Mutating a minibinder against an Achromobacter transcriptional regulator

The target is a helix-turn-helix transcriptional regulator from Achromobacter.

Target sequence: MVTFGRRLRAARKNAKLTQAAAAKKAGMSQPTLSELENDTYPTSTFTTRLAHVYNVNARWLADGEGPMQTDAPAADSSASNNPAHLWPFSSRISPEAYEALDASTKEDIEDYVELKLSKAAGTPRKSHARKAREAA

Starting binder sequence: PPGLSPEERRFLIRKLRREQARLRRLVAKQAADPEADEEDIANLRDYAERVIRETSEIIRALQ

The two are predicted to dock like this:
């Protein structure tokens, strides 16, 4: 069985940790970890932290993909193997398609995102073209 | 308690009691799980008892 809670419990037992000890190392309460292991929630913001505490592959822990342990020698596989994990856009925009864009197009996208974020915050920030930003 | 309206006190008491009930249900659920280790069950009970005792003191002070 491959539920998220089942993988969490398997990883914890493989690391030879009690729930209390694992929760402490991950910066959460034992009740929270117990709920996660009982499949109360299908995912957790603590998944990456728990993968580090248990020394297991974060992709495997989060969604069951790949091996429980990485065989890569000291490589940071989360940066190279998890483009979707760090990807803020929907599947309509693939990471590969984005990387293929020229630098000018990438800057336009970043400028648009920055504009939207500054509008949401109500205070314009670093933009090299901010002639009318302060009037808002 | 100084600084809290009666309505704010009632809201906080309700929130604290809801948390107590959640902890009791979680302890019961883990104790009924045949795959749960006895040490994990005991640790969770101890945690829940401590929190319930502390929040009960707060509830008493708010009343």
């Amino acid at each position: 069985m491959v539920t998220f809670g089942r993988r969490l419990r398997a990883a914890r037992k493989n690391a030879k940790l009690t729930q209390a000890a694992a929760a402490k190392k991950a910066g959460m309460s034992q009740p929270t970890l117990s709920e996660l292991e009982n499949d109360t929630y299908p995912t957790s913001t603590f998944t990456t932290r728990l993968a580090h505490v248990y020394n297991v592959n974060a992709r495997w822990l989060a969604d069951g993909e790949g091996p429980m342990q990485t065989d890569a020698p000291a490589a940071d596989s989360s940066a190279s193997n998890n483009p979707a994990h760090l990807w803020p856009f929907s599947s309509r925009i693939s990471p590969e398609a984005y990387e293929a864009l020229d630098a000018s197009t990438k800057e336009d996208i970043e400028d648009y995102v920055e504009l939207k974020l500054s509008k949401a915050a109500g205070t314009p920030r670093k933009s090299h073209a901010r002639k009318a930003r302060e009037a808002a | 308690p100084p600084g809290l309206s009666p309505e704010e006190r009632r809201f906080l008491i309700r929130k604290l009691r809801r948390e107590q009930a959640r902890l009791r249900r979680l302890v019961a659920k883990q104790a009924a799980d045949p795959e749960a280790d006895e040490e994990d069950i005991a640790n969770l009970r101890d945690y829940a008892e401590r929190v319930i005792r502390e929040t009960s003191e707060i509830i008493r002070a708010l009343q």

All structures and outcomes here are computed predictions that have not been checked by measurement.

Q: With asparagine in place of the binder's Tyr47, where does the variant land relative to its parent, the starting design?

A: Below it in predicted binding. Both side chains reach from the second helix to target Pro31, but the binder shifts, and its Asp37 loses a salt bridge to target Lys13. A broad aromatic ring probably suits proline better than a small amide does.

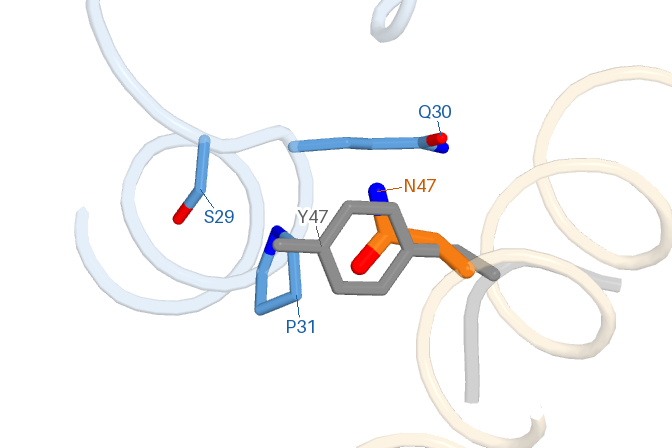
Asparagine (orange) in place of Tyr47 (gray), with target Ser29, Gln30 and Pro31 (blue). These views use one predicted model apiece and draw its polar contacts as dashes; the text follows the consensus of the predictions, so the two can differ.

Q: Is binding increased, decreased or unchanged with phenylalanine in place of the binder's Leu26?

A: Greatly decreased, the prediction says. This first-helix position still touches target Pro31 and Glu35 and now reaches Ser34, but the binder moves. Its Leu23 leaves target Pro31, its Lys29 leaves target Asn38, and its Gln30 trades a hydrogen bond to target Gln19 for one to Asn38. The ring may be too bulky to let its neighbors settle.

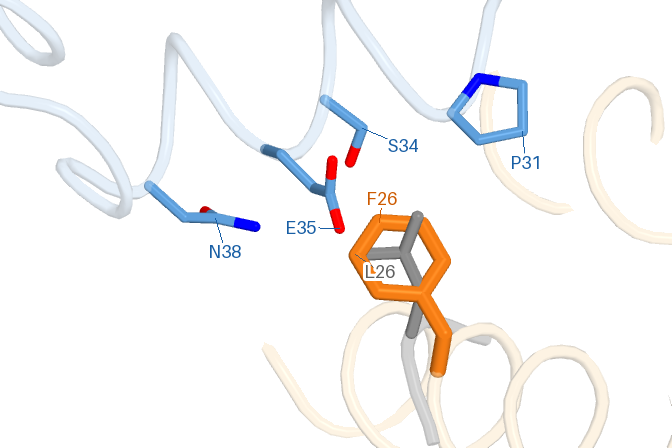
Phenylalanine in place of Leu26, with target Pro31, Ser34, Glu35 and Asn38.

Q: True or false: aspartate in place of the binder's Glu35, with serine in place of Asp40, strengthens binding.

A: False; predicted binding gets far weaker, and the binder cannot be placed reliably. In the parent, loop residue Glu35 forms salt bridges with target Arg6 and Arg9, while second-helix Asp40 pairs with target Arg12 and hydrogen-bonds to the Gln19 backbone. Shortening one acid and removing the other could undo this charge matching, though their effects cannot be separated.

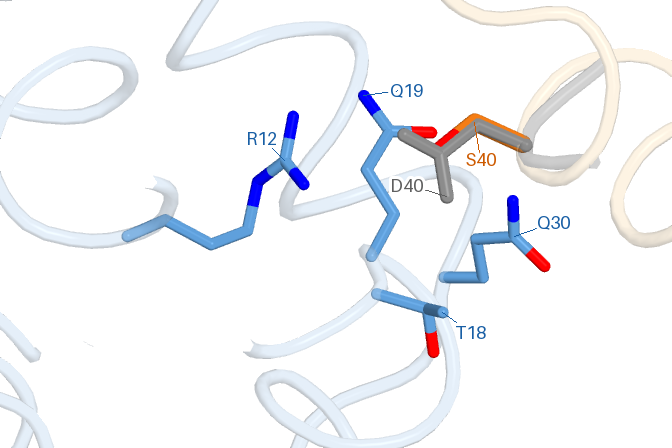
Serine in place of Asp40, overlaid on the parent's pose, with target Arg12, Thr18, Gln19 and Gln30.

Q: A binder with glycine in place of Arg22 and phenylalanine in place of Asn43 binds about as well as the parent. True or false?

A: False; it is predicted to bind far worse, with no dependable bound arrangement. Glycine removes a salt bridge to target Glu35 and may loosen the first helix. Phenylalanine adds bulk where the second helix only grazes target Ala20 and Gln30. Either mutation could be responsible.

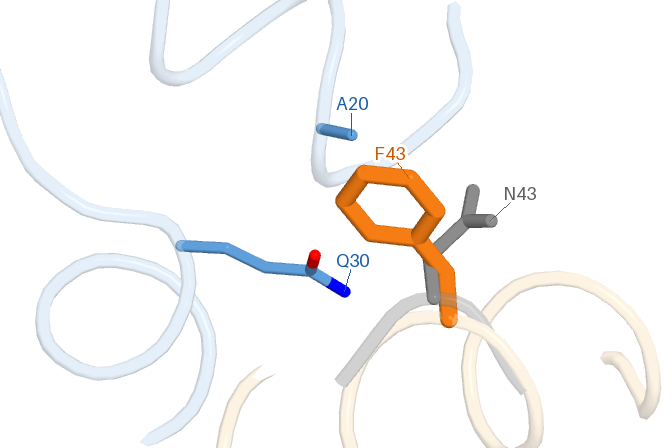
Phenylalanine in place of Asn43, with target Ala20 and Gln30.

Q: Does methionine in place of the binder's Tyr47 disrupt association?

A: Yes, modelled association is weaker. Methionine still rests against target Pro31, so a hydrophobic contact alone seems insufficient. As with asparagine, the missing feature may be the flat ring.

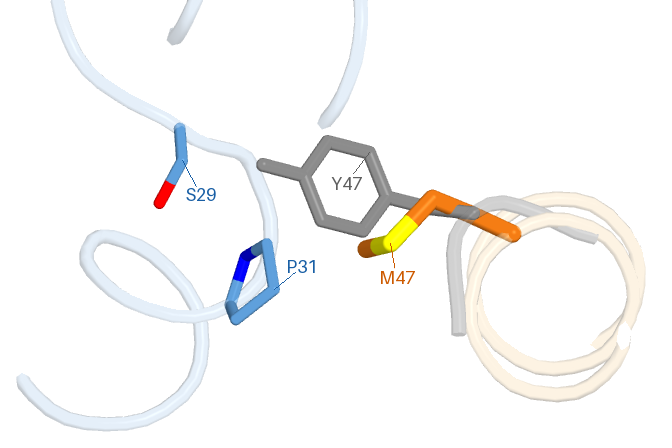
Methionine in place of Tyr47, with target Ser29 and Pro31.

Q: Could glutamate in place of its Arg22 give the binder a tighter hold?

A: No, a looser hold is expected. The salt bridge to target Glu35 disappears and no lasting contact replaces it, plausibly because an acid now faces an acid. The starting design remains the parent.

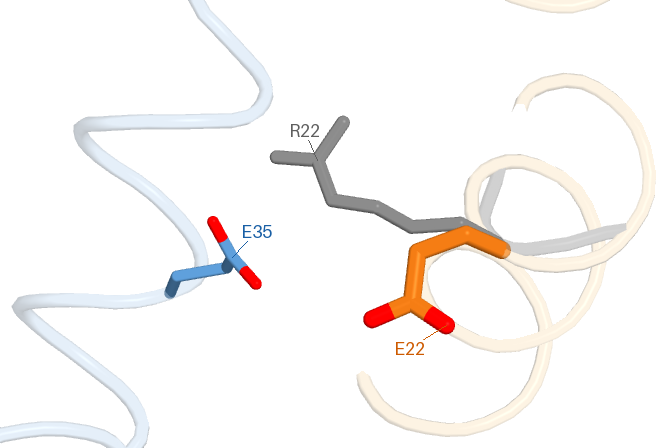
Glutamate in place of Arg22, with target Glu35 and the parent overlaid on the new pose.

Q: Where does a binder with arginine in place of Lys29 and glutamate in place of Ala61 land relative to the parent?

A: Above it in predicted binding, so both mutations are carried forward. On the first helix, arginine keeps lysine's contact with target Asn38 and adds a hydrogen bond to its backbone. Position 61, on the second helix, has no stable target contact before or after. The new bond is a plausible cause, but this step does not isolate it.

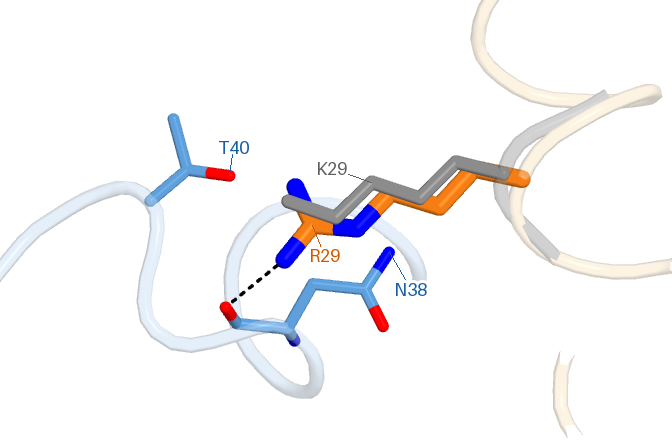
Arginine in place of Lys29, with target Asn38 and Thr40.

Q: Is binding increased, decreased or unchanged with isoleucine in place of the binder's Leu44?

A: Sharply decreased, as modelled. Both second-helix residues lie against target Gln30 and Pro31, so the contacts do not explain the loss. The binder does shift, perhaps because a side chain branching near the backbone fits poorly here.

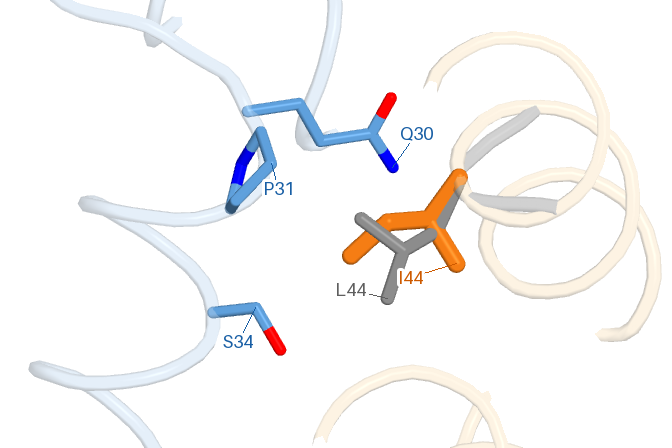
Isoleucine in place of Leu44, with target Gln30, Pro31 and Ser34 and the parent overlaid on the new pose.

Q: True or false: asparagine in place of the binder's Leu26, with aspartate in place of Asn43, strengthens binding.

A: False; predicted binding is essentially unchanged, and neither mutation is kept. Asn26 gives up target Glu35 but still touches Pro31, hydrogen-bonding to its backbone and to Ser34. Position 43 eases off target Ala20. As the binder moves, its Arg22 gains a hydrogen bond to target Tyr41 and its Glu35 loses target Arg9. Gains and losses may cancel.

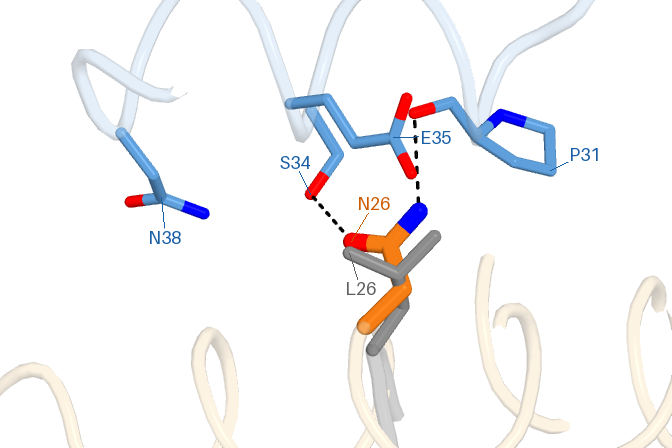
Asparagine in place of Leu26, with target Pro31, Ser34, Glu35 and Asn38.

Q: A binder with arginine in place of Ile58 binds about as well as the parent. True or false?

A: False; it is predicted to bind better and becomes the parent. The binder repositions, but neither side chain at this second-helix site steadily touches the target, leaving the gain unexplained.

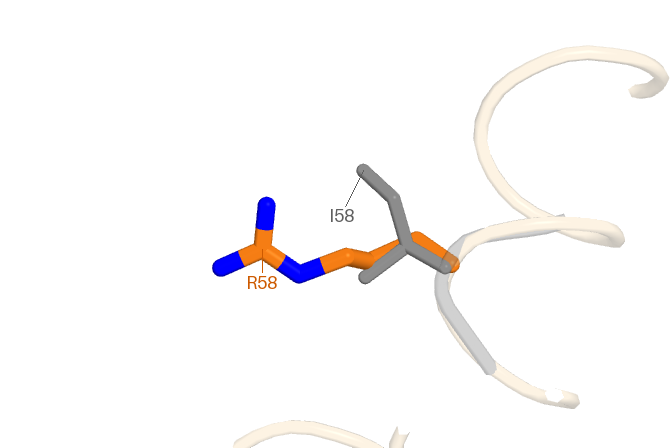
Arginine in place of Ile58, with the parent overlaid on the new pose and no target residue near enough to draw.

Q: Does tyrosine in place of the binder's Asp40 disrupt association?

A: Yes, severely in the prediction, which yields no trustworthy placement. Tyrosine lacks the charge to pair with target Arg12, and it probably crowds the spot where aspartate meets the backbone of target Gln19.

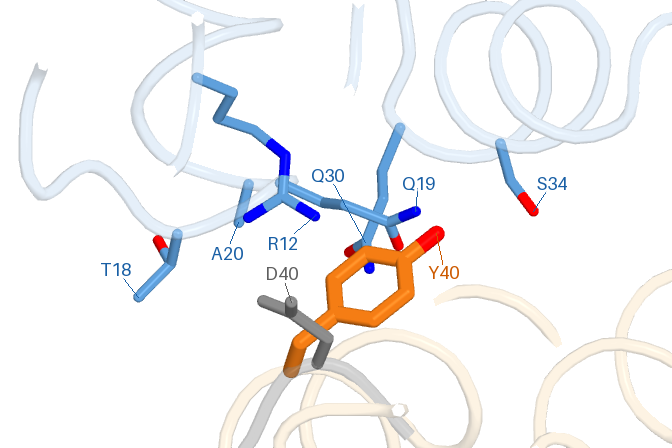
Tyrosine in place of Asp40, overlaid on the parent's pose, with target residues including Arg12, Gln19 and Gln30.

Q: Could glutamine in place of its Arg22 tighten the binder's hold?

A: No, the computed hold is looser. Arginine lies against target Glu35 and pairs with its charge, whereas the shorter, neutral glutamine finds no consistent partner.

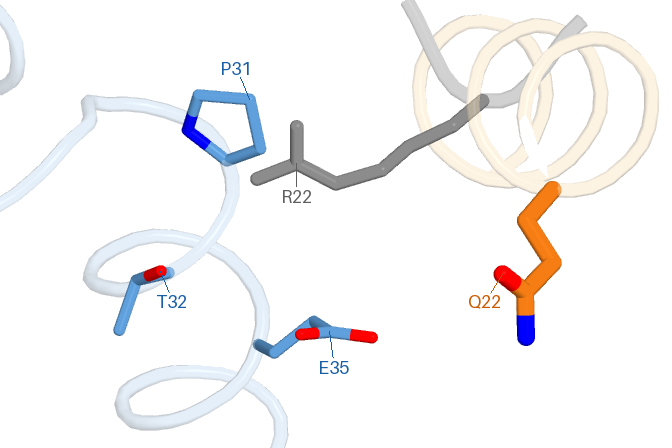
Glutamine in place of Arg22, with target Pro31, Thr32 and Glu35.

Q: Where does a binder with methionine in place of Arg18 and glutamine in place of Arg22 land relative to the parent?

A: Below it in predicted binding. First-helix position 18 has no steady partner either way, and Gln22 only brushes target Glu35. The binder's own Glu35 also loses a backbone hydrogen bond with target Lys13. Given the previous step, glutamine alone could account for the decline.

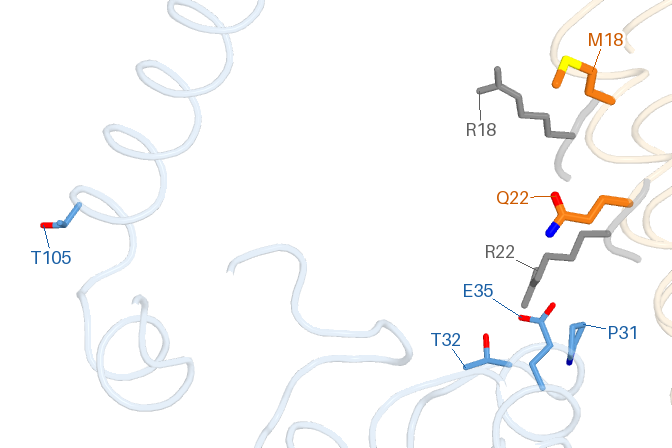
Methionine in place of Arg18 and glutamine in place of Arg22, with target Pro31, Thr32, Glu35 and Thr105.

Q: Is binding increased, decreased or unchanged with glutamate in place of the binder's Arg14?

A: About unchanged, as computed, and the parent stays. Neither residue engages the target consistently from this first-helix site, which may be why reversing the charge matters little.

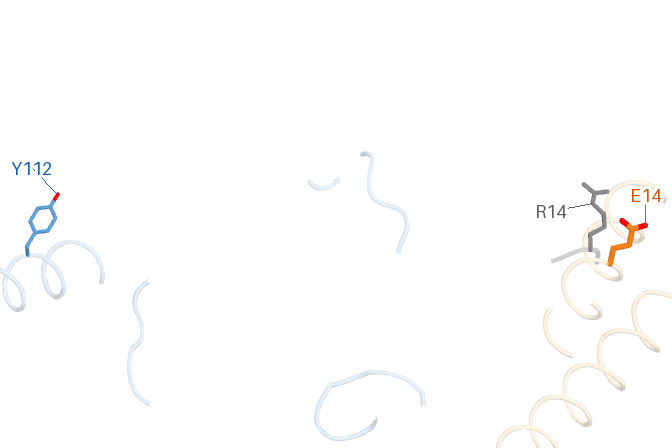
Glutamate in place of Arg14, with target Tyr112.

Q: True or false: valine in place of the binder's Leu26 strengthens binding.

A: True, predicted binding improves, and valine is kept. It retains leucine's contacts with target Pro31 and Glu35, while binder Arg29 gains a hydrogen bond to target Thr40. Meanwhile, binder Glu35 loses its backbone hydrogen bond with target Lys13, and binder Glu39 leaves target Thr18. In contrast to phenylalanine, a compact side chain may let the helix sit more comfortably.

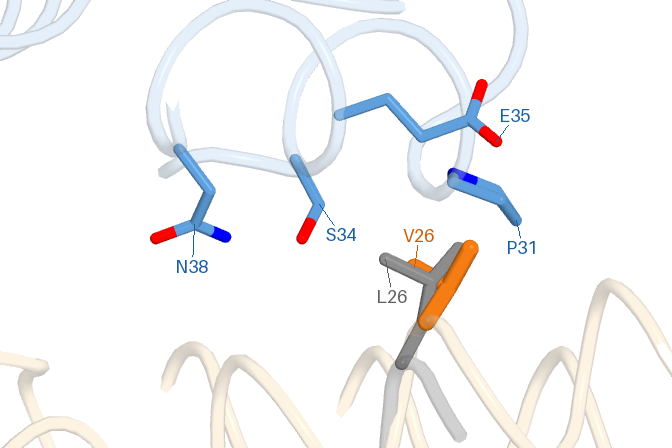
Valine in place of Leu26, with target Pro31, Ser34, Glu35 and Asn38.

Q: A binder with glycine in place of Asp40 binds about as well as the parent. True or false?

A: False; it is expected to bind worse. The backbone hydrogen bond to target Gln30 survives, but the contacts with target Arg12 and Gln19 vanish, suggesting that the acidic side chain itself matters.

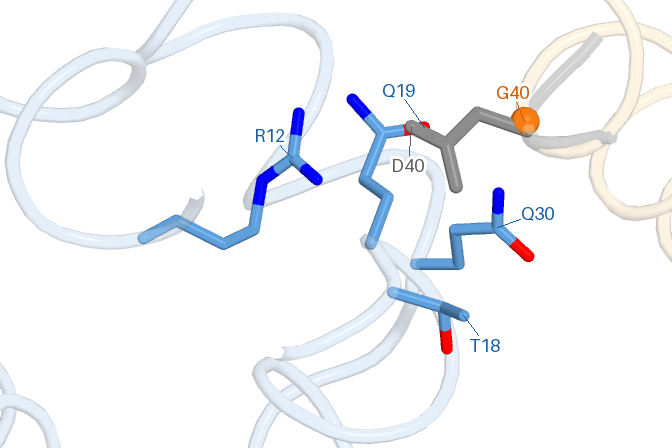
Glycine in place of Asp40, with target Arg12, Thr18, Gln19 and Gln30.

Q: Does tryptophan in place of the binder's Arg22 disrupt association?

A: No, predicted association is about the same, and the parent stays. Arginine's salt bridge to target Glu35 and hydrogen bond to Thr32 are lost. With the binder shifted, tryptophan lies against target Pro31 and Glu35 and hydrogen-bonds to the latter, apparently compensating for the missing charge.

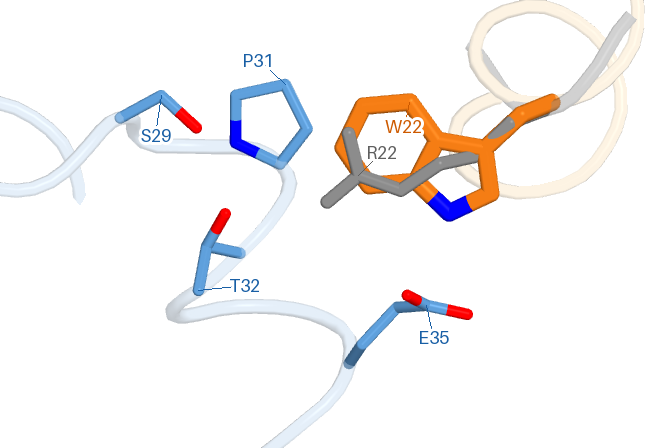
Tryptophan in place of Arg22, with target Ser29, Pro31, Thr32 and Glu35 and the parent overlaid on the new pose.

The best design carries valine in place of Leu26, arginine in place of Lys29 and of Ile58, and glutamate in place of Ala61. It is predicted to bind far better than the start, with a confidently modelled interface.

Final binder sequence: PPGLSPEERRFLIRKLRREQARLRRVVARQAADPEADEEDIANLRDYAERVIRETSERIRELQ

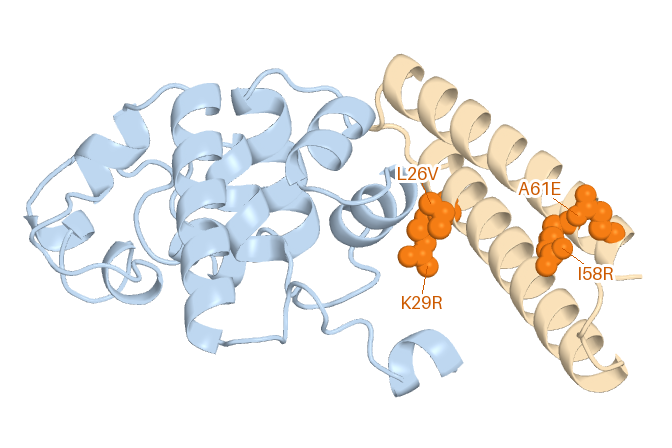
The final complex, with the target pale blue, the binder pale orange and the side chains changed from the start as orange spheres.

The predictions favor a binder that fits closely around target Pro31, using Leu23, a compact valine at 26, leucine at 44 and tyrosine's ring at 47. They also favor aspartate at binder position 40, facing target Arg12 and Gln19, and a side chain at 22 that engages target Glu35, as arginine and tryptophan do.

Around this center, binder Arg29 reaches target Asn38 and Thr40, binder Gln30 hydrogen-bonds to target Gln19 and Ser34, and the binder's acidic loop (Asp33, Glu35 and Asp37) meets target Arg9, Arg6 and Lys13, though none of these was tested alone. Arginine at binder position 58 is favored for reasons the contacts do not reveal.

In the binder, the predictions argue against phenylalanine at 26, isoleucine at 44, asparagine or methionine at 47, glutamate or glutamine at 22, and losing the acid at 40.